# Substitutions in a nanobody against a DUF433 protein

The target is a bacterial DUF433 domain-containing protein, possibly one domain of a longer chain. Its binding site combines helices and loops.

Target sequence: MTTIAVNAAGWSREERELIPADSPLAQYISVNPGRMSGEPCFRGTRVPVQTLFDHLASGDGLVAFLAGFPNVTREVAVGVIELASRGMLEGLRRL

Starting nanobody: QVQLVESGGGSAQPGGSLRLSCAVSGSSFSIFAMGWFRQAPGKQRELVARIFVDDGSTNYADSVKGRFTISRDNGWNTVYLQSNSLKPEDSAVYYCNVIVYNRSRRGYKNYWGQGTQVTVSS

The site includes the target's loop residues M36, E39, R46, P48, F69 and P70, and its helical residues Q50, T51, D54 and G68. Both chains are numbered sequentially, without an antibody numbering scheme. All structures and outcomes here are computed, not measured, and real binding may differ.

Each round makes substitutions in the parent, the best nanobody so far.

## Round 1: F32→G

Would F32→G help or hurt the interaction with the target?

Result: Hurt, by prediction. The parent's F32, in CDR1, rests against target M36 and P48. Glycine removes that nonpolar side chain, and the variant cannot be placed reliably on the target. The parent stays.

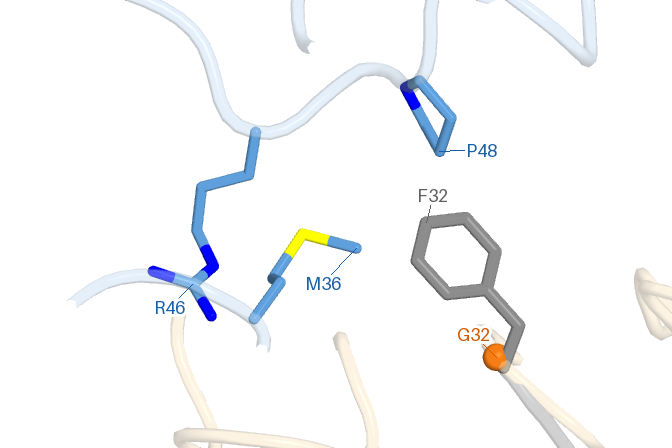
F32→G laid onto the parent's pose near target M36, R46 and P48, with the old side chain gray, the new one orange and target residues blue. Throughout, dashed lines are the polar contacts of just the one model drawn; a bond that most other predictions lack is treated as absent in the text.

## Round 2: D54→R + Y108→R

Is the D54→R + Y108→R variant a poorer binder than the parent?

Result: Yes, it is predicted to be poorer. The parent's D54, in CDR2, forms a salt bridge with target R46, so arginine here would bring like charges together. Its Y108, in CDR3, hydrogen-bonds to target E39 and lies across P48, Q50 and T51. No dependable complex emerges, and either substitution could be responsible.

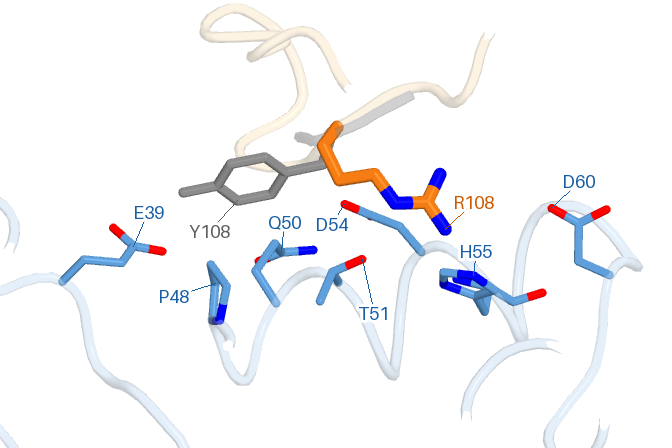
Y108→R laid onto the parent's pose near target E39, P48, Q50, T51 and D54.

## Round 3: R50→Y

What's the likely effect of R50→Y?

Result: A predicted loss in binding. The parent's R50, in CDR2, hydrogen-bonds to the backbone of target G68 and touches F69. A rigid tyrosine probably cannot reproduce that bond, though the variant's placement is too uncertain to tell.

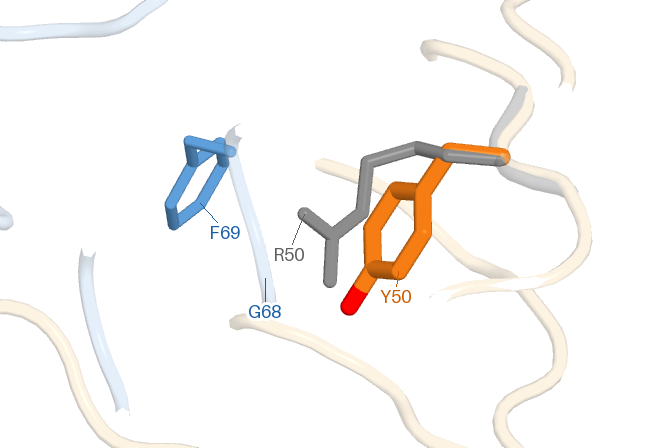
R50→Y laid onto the parent's pose beside target G68 and F69.

## Round 4: N59→P + Y108→R

Could you tell me whether N59→P + Y108→R loses or gains affinity?

Result: It loses predicted affinity. The parent's N59, in CDR2, only grazes target N71, but proline could distort its backbone. The binder also gives up its well-connected Y108 ring. With no trustworthy binding position, the two effects cannot be separated.

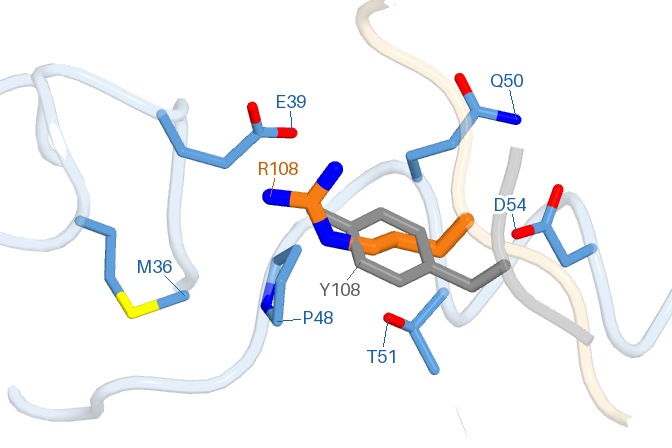
Y108→R near target M36, E39, P48, Q50, T51 and D54.

## Round 5: N59→D + I99→L

Would N59→D + I99→L help or hurt?

Result: The pair is expected to hurt. It puts a charge at the interface's edge, near target N71, and reshapes the CDR3 side chain that meets target F69. The complex is again uncertain, so contacts offer no explanation. The starting nanobody remains the parent.

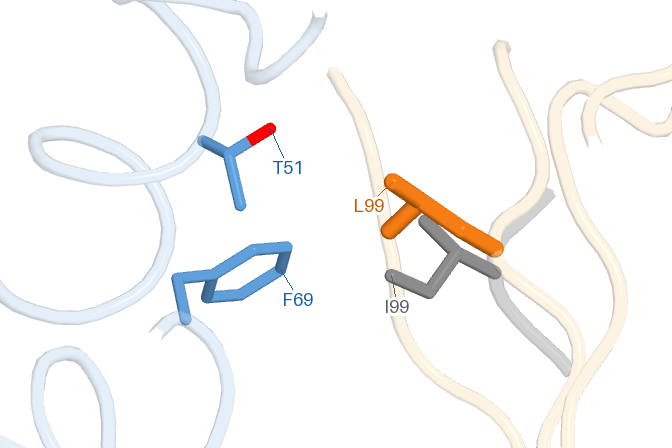
I99→L beside target T51 and F69.

## Round 6: F32→I + G107→K

Is F32→I + G107→K a poorer binder than the parent?

Result: No, it is modelled as a better binder and becomes the parent. Binder I32 keeps contact with target M36 but leaves P48. In CDR3, G107 only brushed target Q50 and D54, whereas K107 lies against that aspartate, where a positive charge plausibly suits.

Elsewhere, binder D54 gains contact with target M36 and a hydrogen bond to its backbone, and framework F37 reaches target P70. Binder L47 leaves target G68, and binder R50 leaves target F69. Neither substitution can be credited alone.

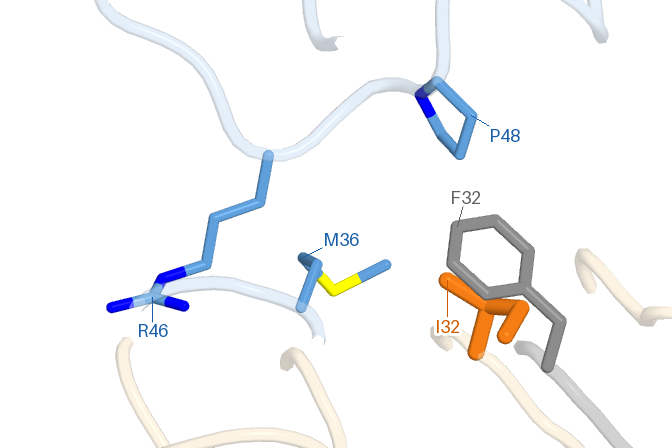
F32→I near target M36, R46 and P48.

## Round 7: F52→Y + N110→L

What's the likely effect of F52→Y + N110→L?

Result: A large gain in binding is predicted, and both substitutions are carried forward. Binder position 52, in CDR2, still leans on target R46, and position 110, in CDR3, still meets target F69. Leucine may suit that aromatic ring better than polar asparagine, but the unchanged partners do not explain the size of the gain or its source.

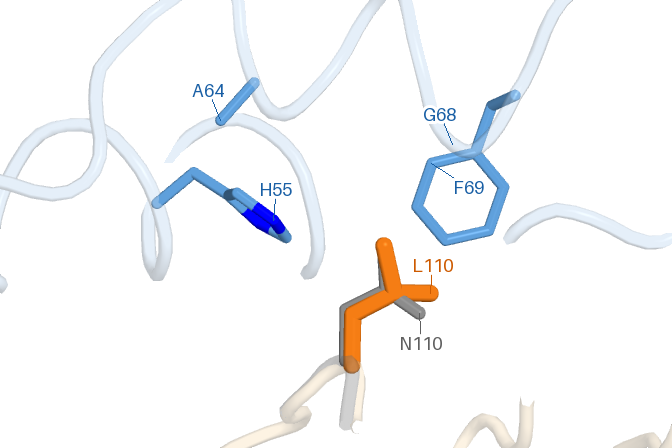
N110→L near target H55, A64, G68 and F69.

## Round 8: I99→L

Does I99→L lose or gain affinity relative to the parent?

Result: It gains computed affinity and becomes the parent. Both side chains touch target F69, and binder R50 now regains its contact with that ring. Leucine branches farther from the backbone, which may let the two fit together better. Round 5's loss may therefore reflect N59→D or the different parent.

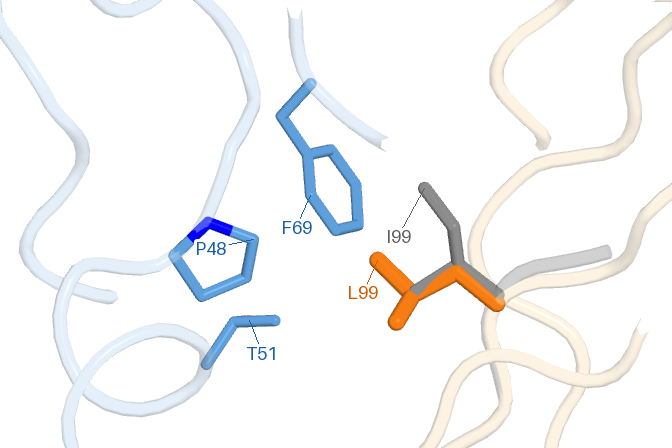
I99→L near target P48, T51 and F69.

## Round 9: Y52→N + L99→Q

Would Y52→N + L99→Q help or hurt?

Result: Hurt, according to the prediction. Binder N52 still meets target R46, but without an aromatic ring. Binder Q99 keeps target F69 and adds a hydrogen bond to T51, while binder R50 slips off F69. The new bond apparently cannot offset these changes.

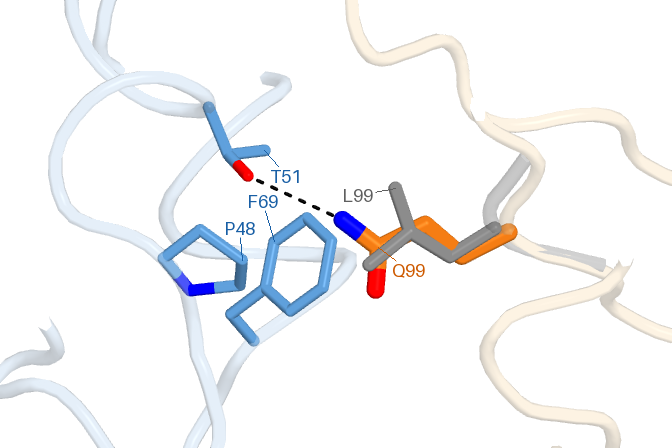
L99→Q near target P48, T51 and F69.

## Round 10: L99→Y + L110→F

Is L99→Y + L110→F a poorer binder than the parent?

Result: Yes, far poorer by prediction. Binder Y99 trades target F69 for a hydrogen bond to T51. Binder F110 keeps target F69 but exchanges G68, which the parent's leucine also touches, for H55.

Although binder Q44 picks up target V63, binder F37 loses target P70, and binder D54 loses its hold on target M36. Two bulky rings may push the nanobody out of position.

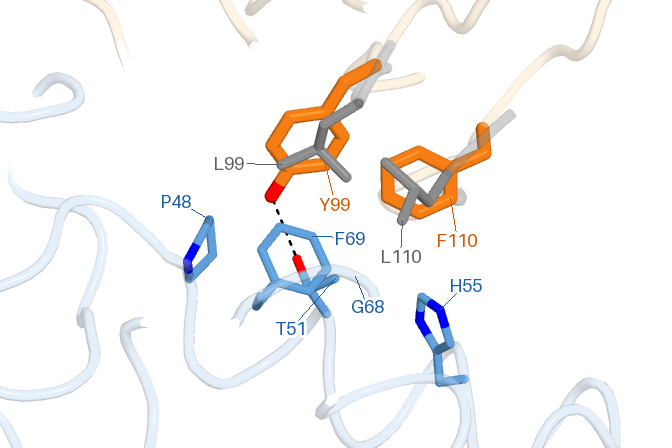
L99→Y + L110→F near target P48, T51, H55, G68 and F69.

## Round 11: L110→P

What's the likely effect of L110→P?

Result: The model predicts weaker binding. Proline touches target H55 instead of G68 and F69, and neighboring binder K109 loses its salt bridge to target D60. The short, constrained residue probably both shortens the reach and alters the CDR3 backbone.

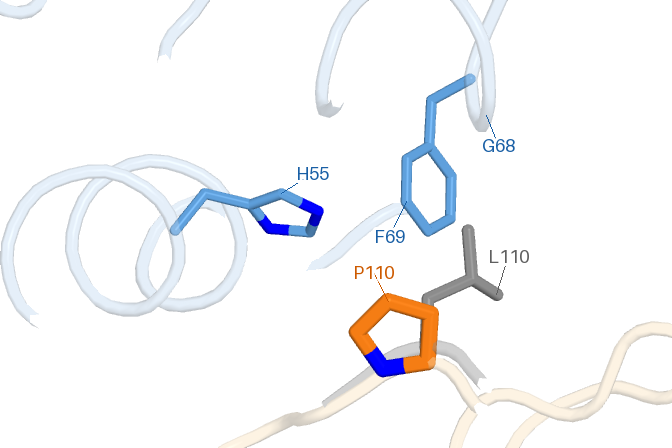
L110→P near target H55, G68 and F69.

## Round 12: Y52→I + D54→V

Could you tell me whether Y52→I + D54→V loses or gains affinity?

Result: It is expected to lose affinity. Binder I52 still touches target R46, and V54 still touches target M36. However, valine makes neither the salt bridge to R46 nor the hydrogen bond to M36's backbone. That is a plausible cause, though losing the tyrosine may also matter.

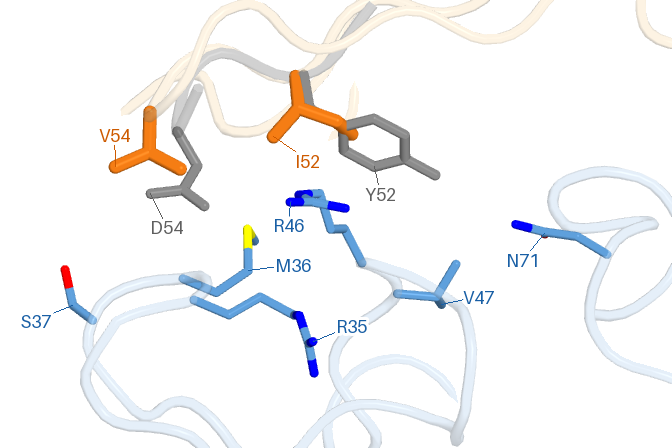
Y52→I + D54→V near target R35, M36, R46 and N71.

## Round 13: D54→E + L99→A

Would D54→E + L99→A help or hurt?

Result: It is predicted to hurt greatly. Binder E54 preserves the aspartate's bonds and also reaches target R35, while A99 still meets target F69 with much less surface. Binder L110 gains target H55, but binder Y108 separates from target E39, losing its hydrogen bond. Either the longer acid or the smaller nonpolar side chain might shift the fit.

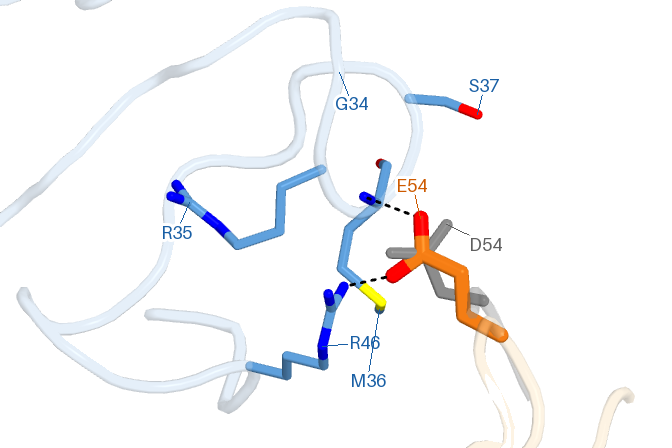
D54→E near target R35, M36 and R46.

## Round 14: Y108→R

Is Y108→R a poorer binder than the parent?

Result: Yes, it is modelled as much poorer. Arginine forms salt bridges with target E39 and D54, stays against Q50 and T51, and keeps the backbone hydrogen bond to target D54. But it leaves target P48, and binder R106 loses its backbone hydrogen bond to target Q50. The tyrosine's flat ring seems to matter more than matching charges, consistent with rounds 2 and 4.

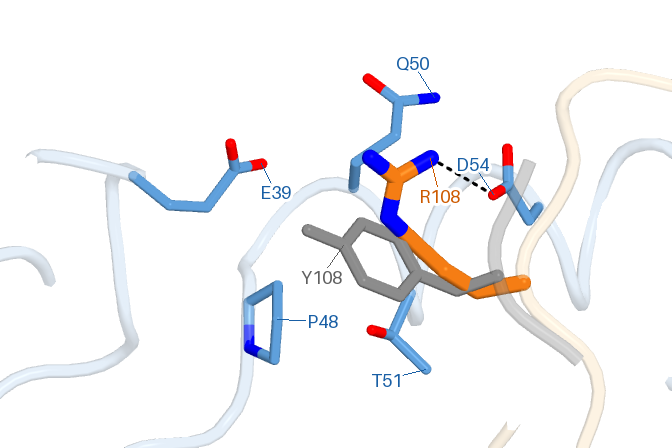
Y108→R near target E39, P48, Q50, T51 and D54.

## Round 15: R106→N

What's the likely effect of R106→N?

Result: No real change in binding is expected, so the parent stays. This CDR3 position hydrogen-bonds to target Q50 through its backbone, which asparagine preserves. A further hydrogen bond to Q50 brings no clear benefit, perhaps because it merely replaces one to water.

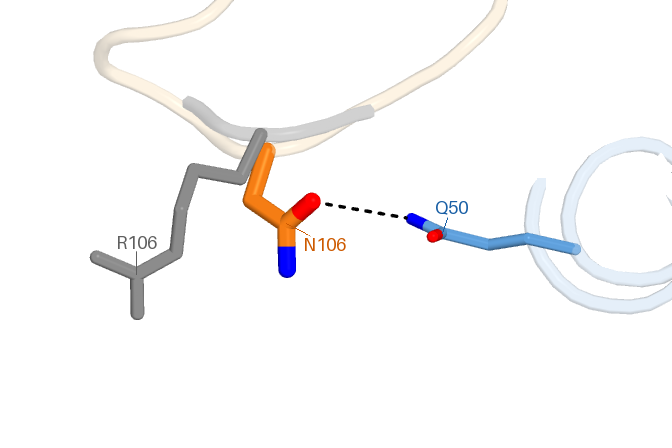
R106→N beside target Q50.

## Round 16: L99→V + K107→L

Does L99→V + K107→L lose or gain affinity?

Result: It loses affinity in the prediction. Binder V99 still meets target F69, and L107 still meets target D54, so the contacts do not settle why. Valine's shorter reach or the loss of positive charge beside the aspartate could contribute.

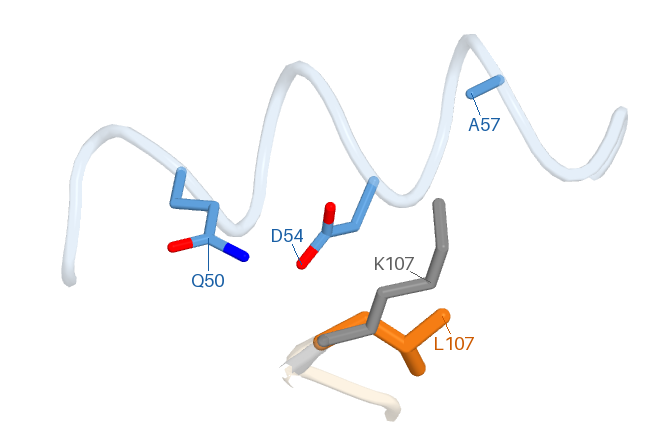
K107→L near target Q50, D54 and A57.

## Round 17: I32→F + R50→Y

Would I32→F + R50→Y help or hurt?

Result: The expected effect is to hurt. Binder F32 restores fuller contact with target M36, which the parent's isoleucine now only skims. But binder Y50 loses the hydrogen bond to target G68 and scarcely reaches F69. Round 3 makes R50→Y the likelier cause.

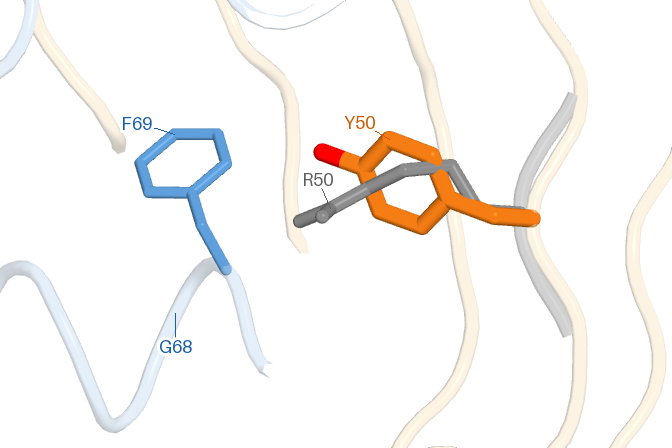
R50→Y beside target G68 and F69.

## The best design

The round 8 design is best overall, carrying F32→I + F52→Y + I99→L + G107→K + N110→L. Its predicted binding is far better than the start's, and its interface is modelled with confidence.

Final nanobody: QVQLVESGGGSAQPGGSLRLSCAVSGSSFSIIAMGWFRQAPGKQRELVARIYVDDGSTNYADSVKGRFTISRDNGWNTVYLQSNSLKPEDSAVYYCNVLVYNRSRRKYKLYWGQGTQVTVSS

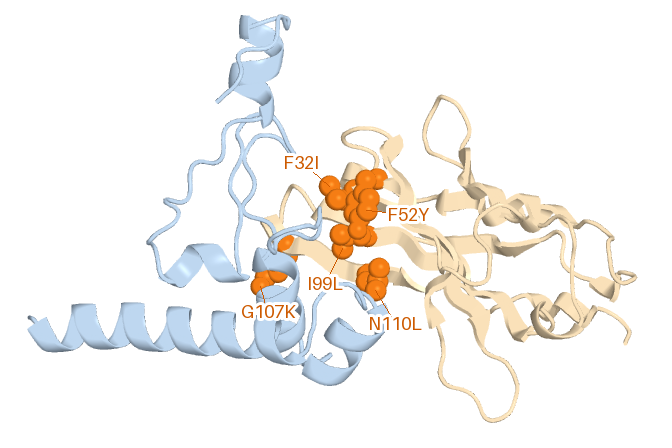
The whole final complex, with the target pale blue, the binder pale orange and side chains that differ from the start as orange spheres.

## What the predictions favor

Around target G68, F69 and P70, the predictions favor medium-sized nonpolar side chains: binder L99 and L110, supported by framework F37, L47 and W112. Binder R50 adds a hydrogen bond to G68's backbone.

At target R46, they favor acidic partners, binder D54 and D55, alongside aromatic Y52, although these were never tested singly. Across target E39, P48, Q50 and T51, they clearly prefer binder Y108 to arginine. Binder K107 and K109 supply positive charge near target D54 and D60, while position 106 tolerates arginine or asparagine.

The single substitutions to avoid are F32→G, R50→Y, Y108→R and L110→P. Paired substitutions also caution against smaller, polar or aromatic replacements for binder L99, and against replacing binder D54. Extra hydrogen bonds or salt bridges bring no predicted gain here when they come at the expense of the existing fit.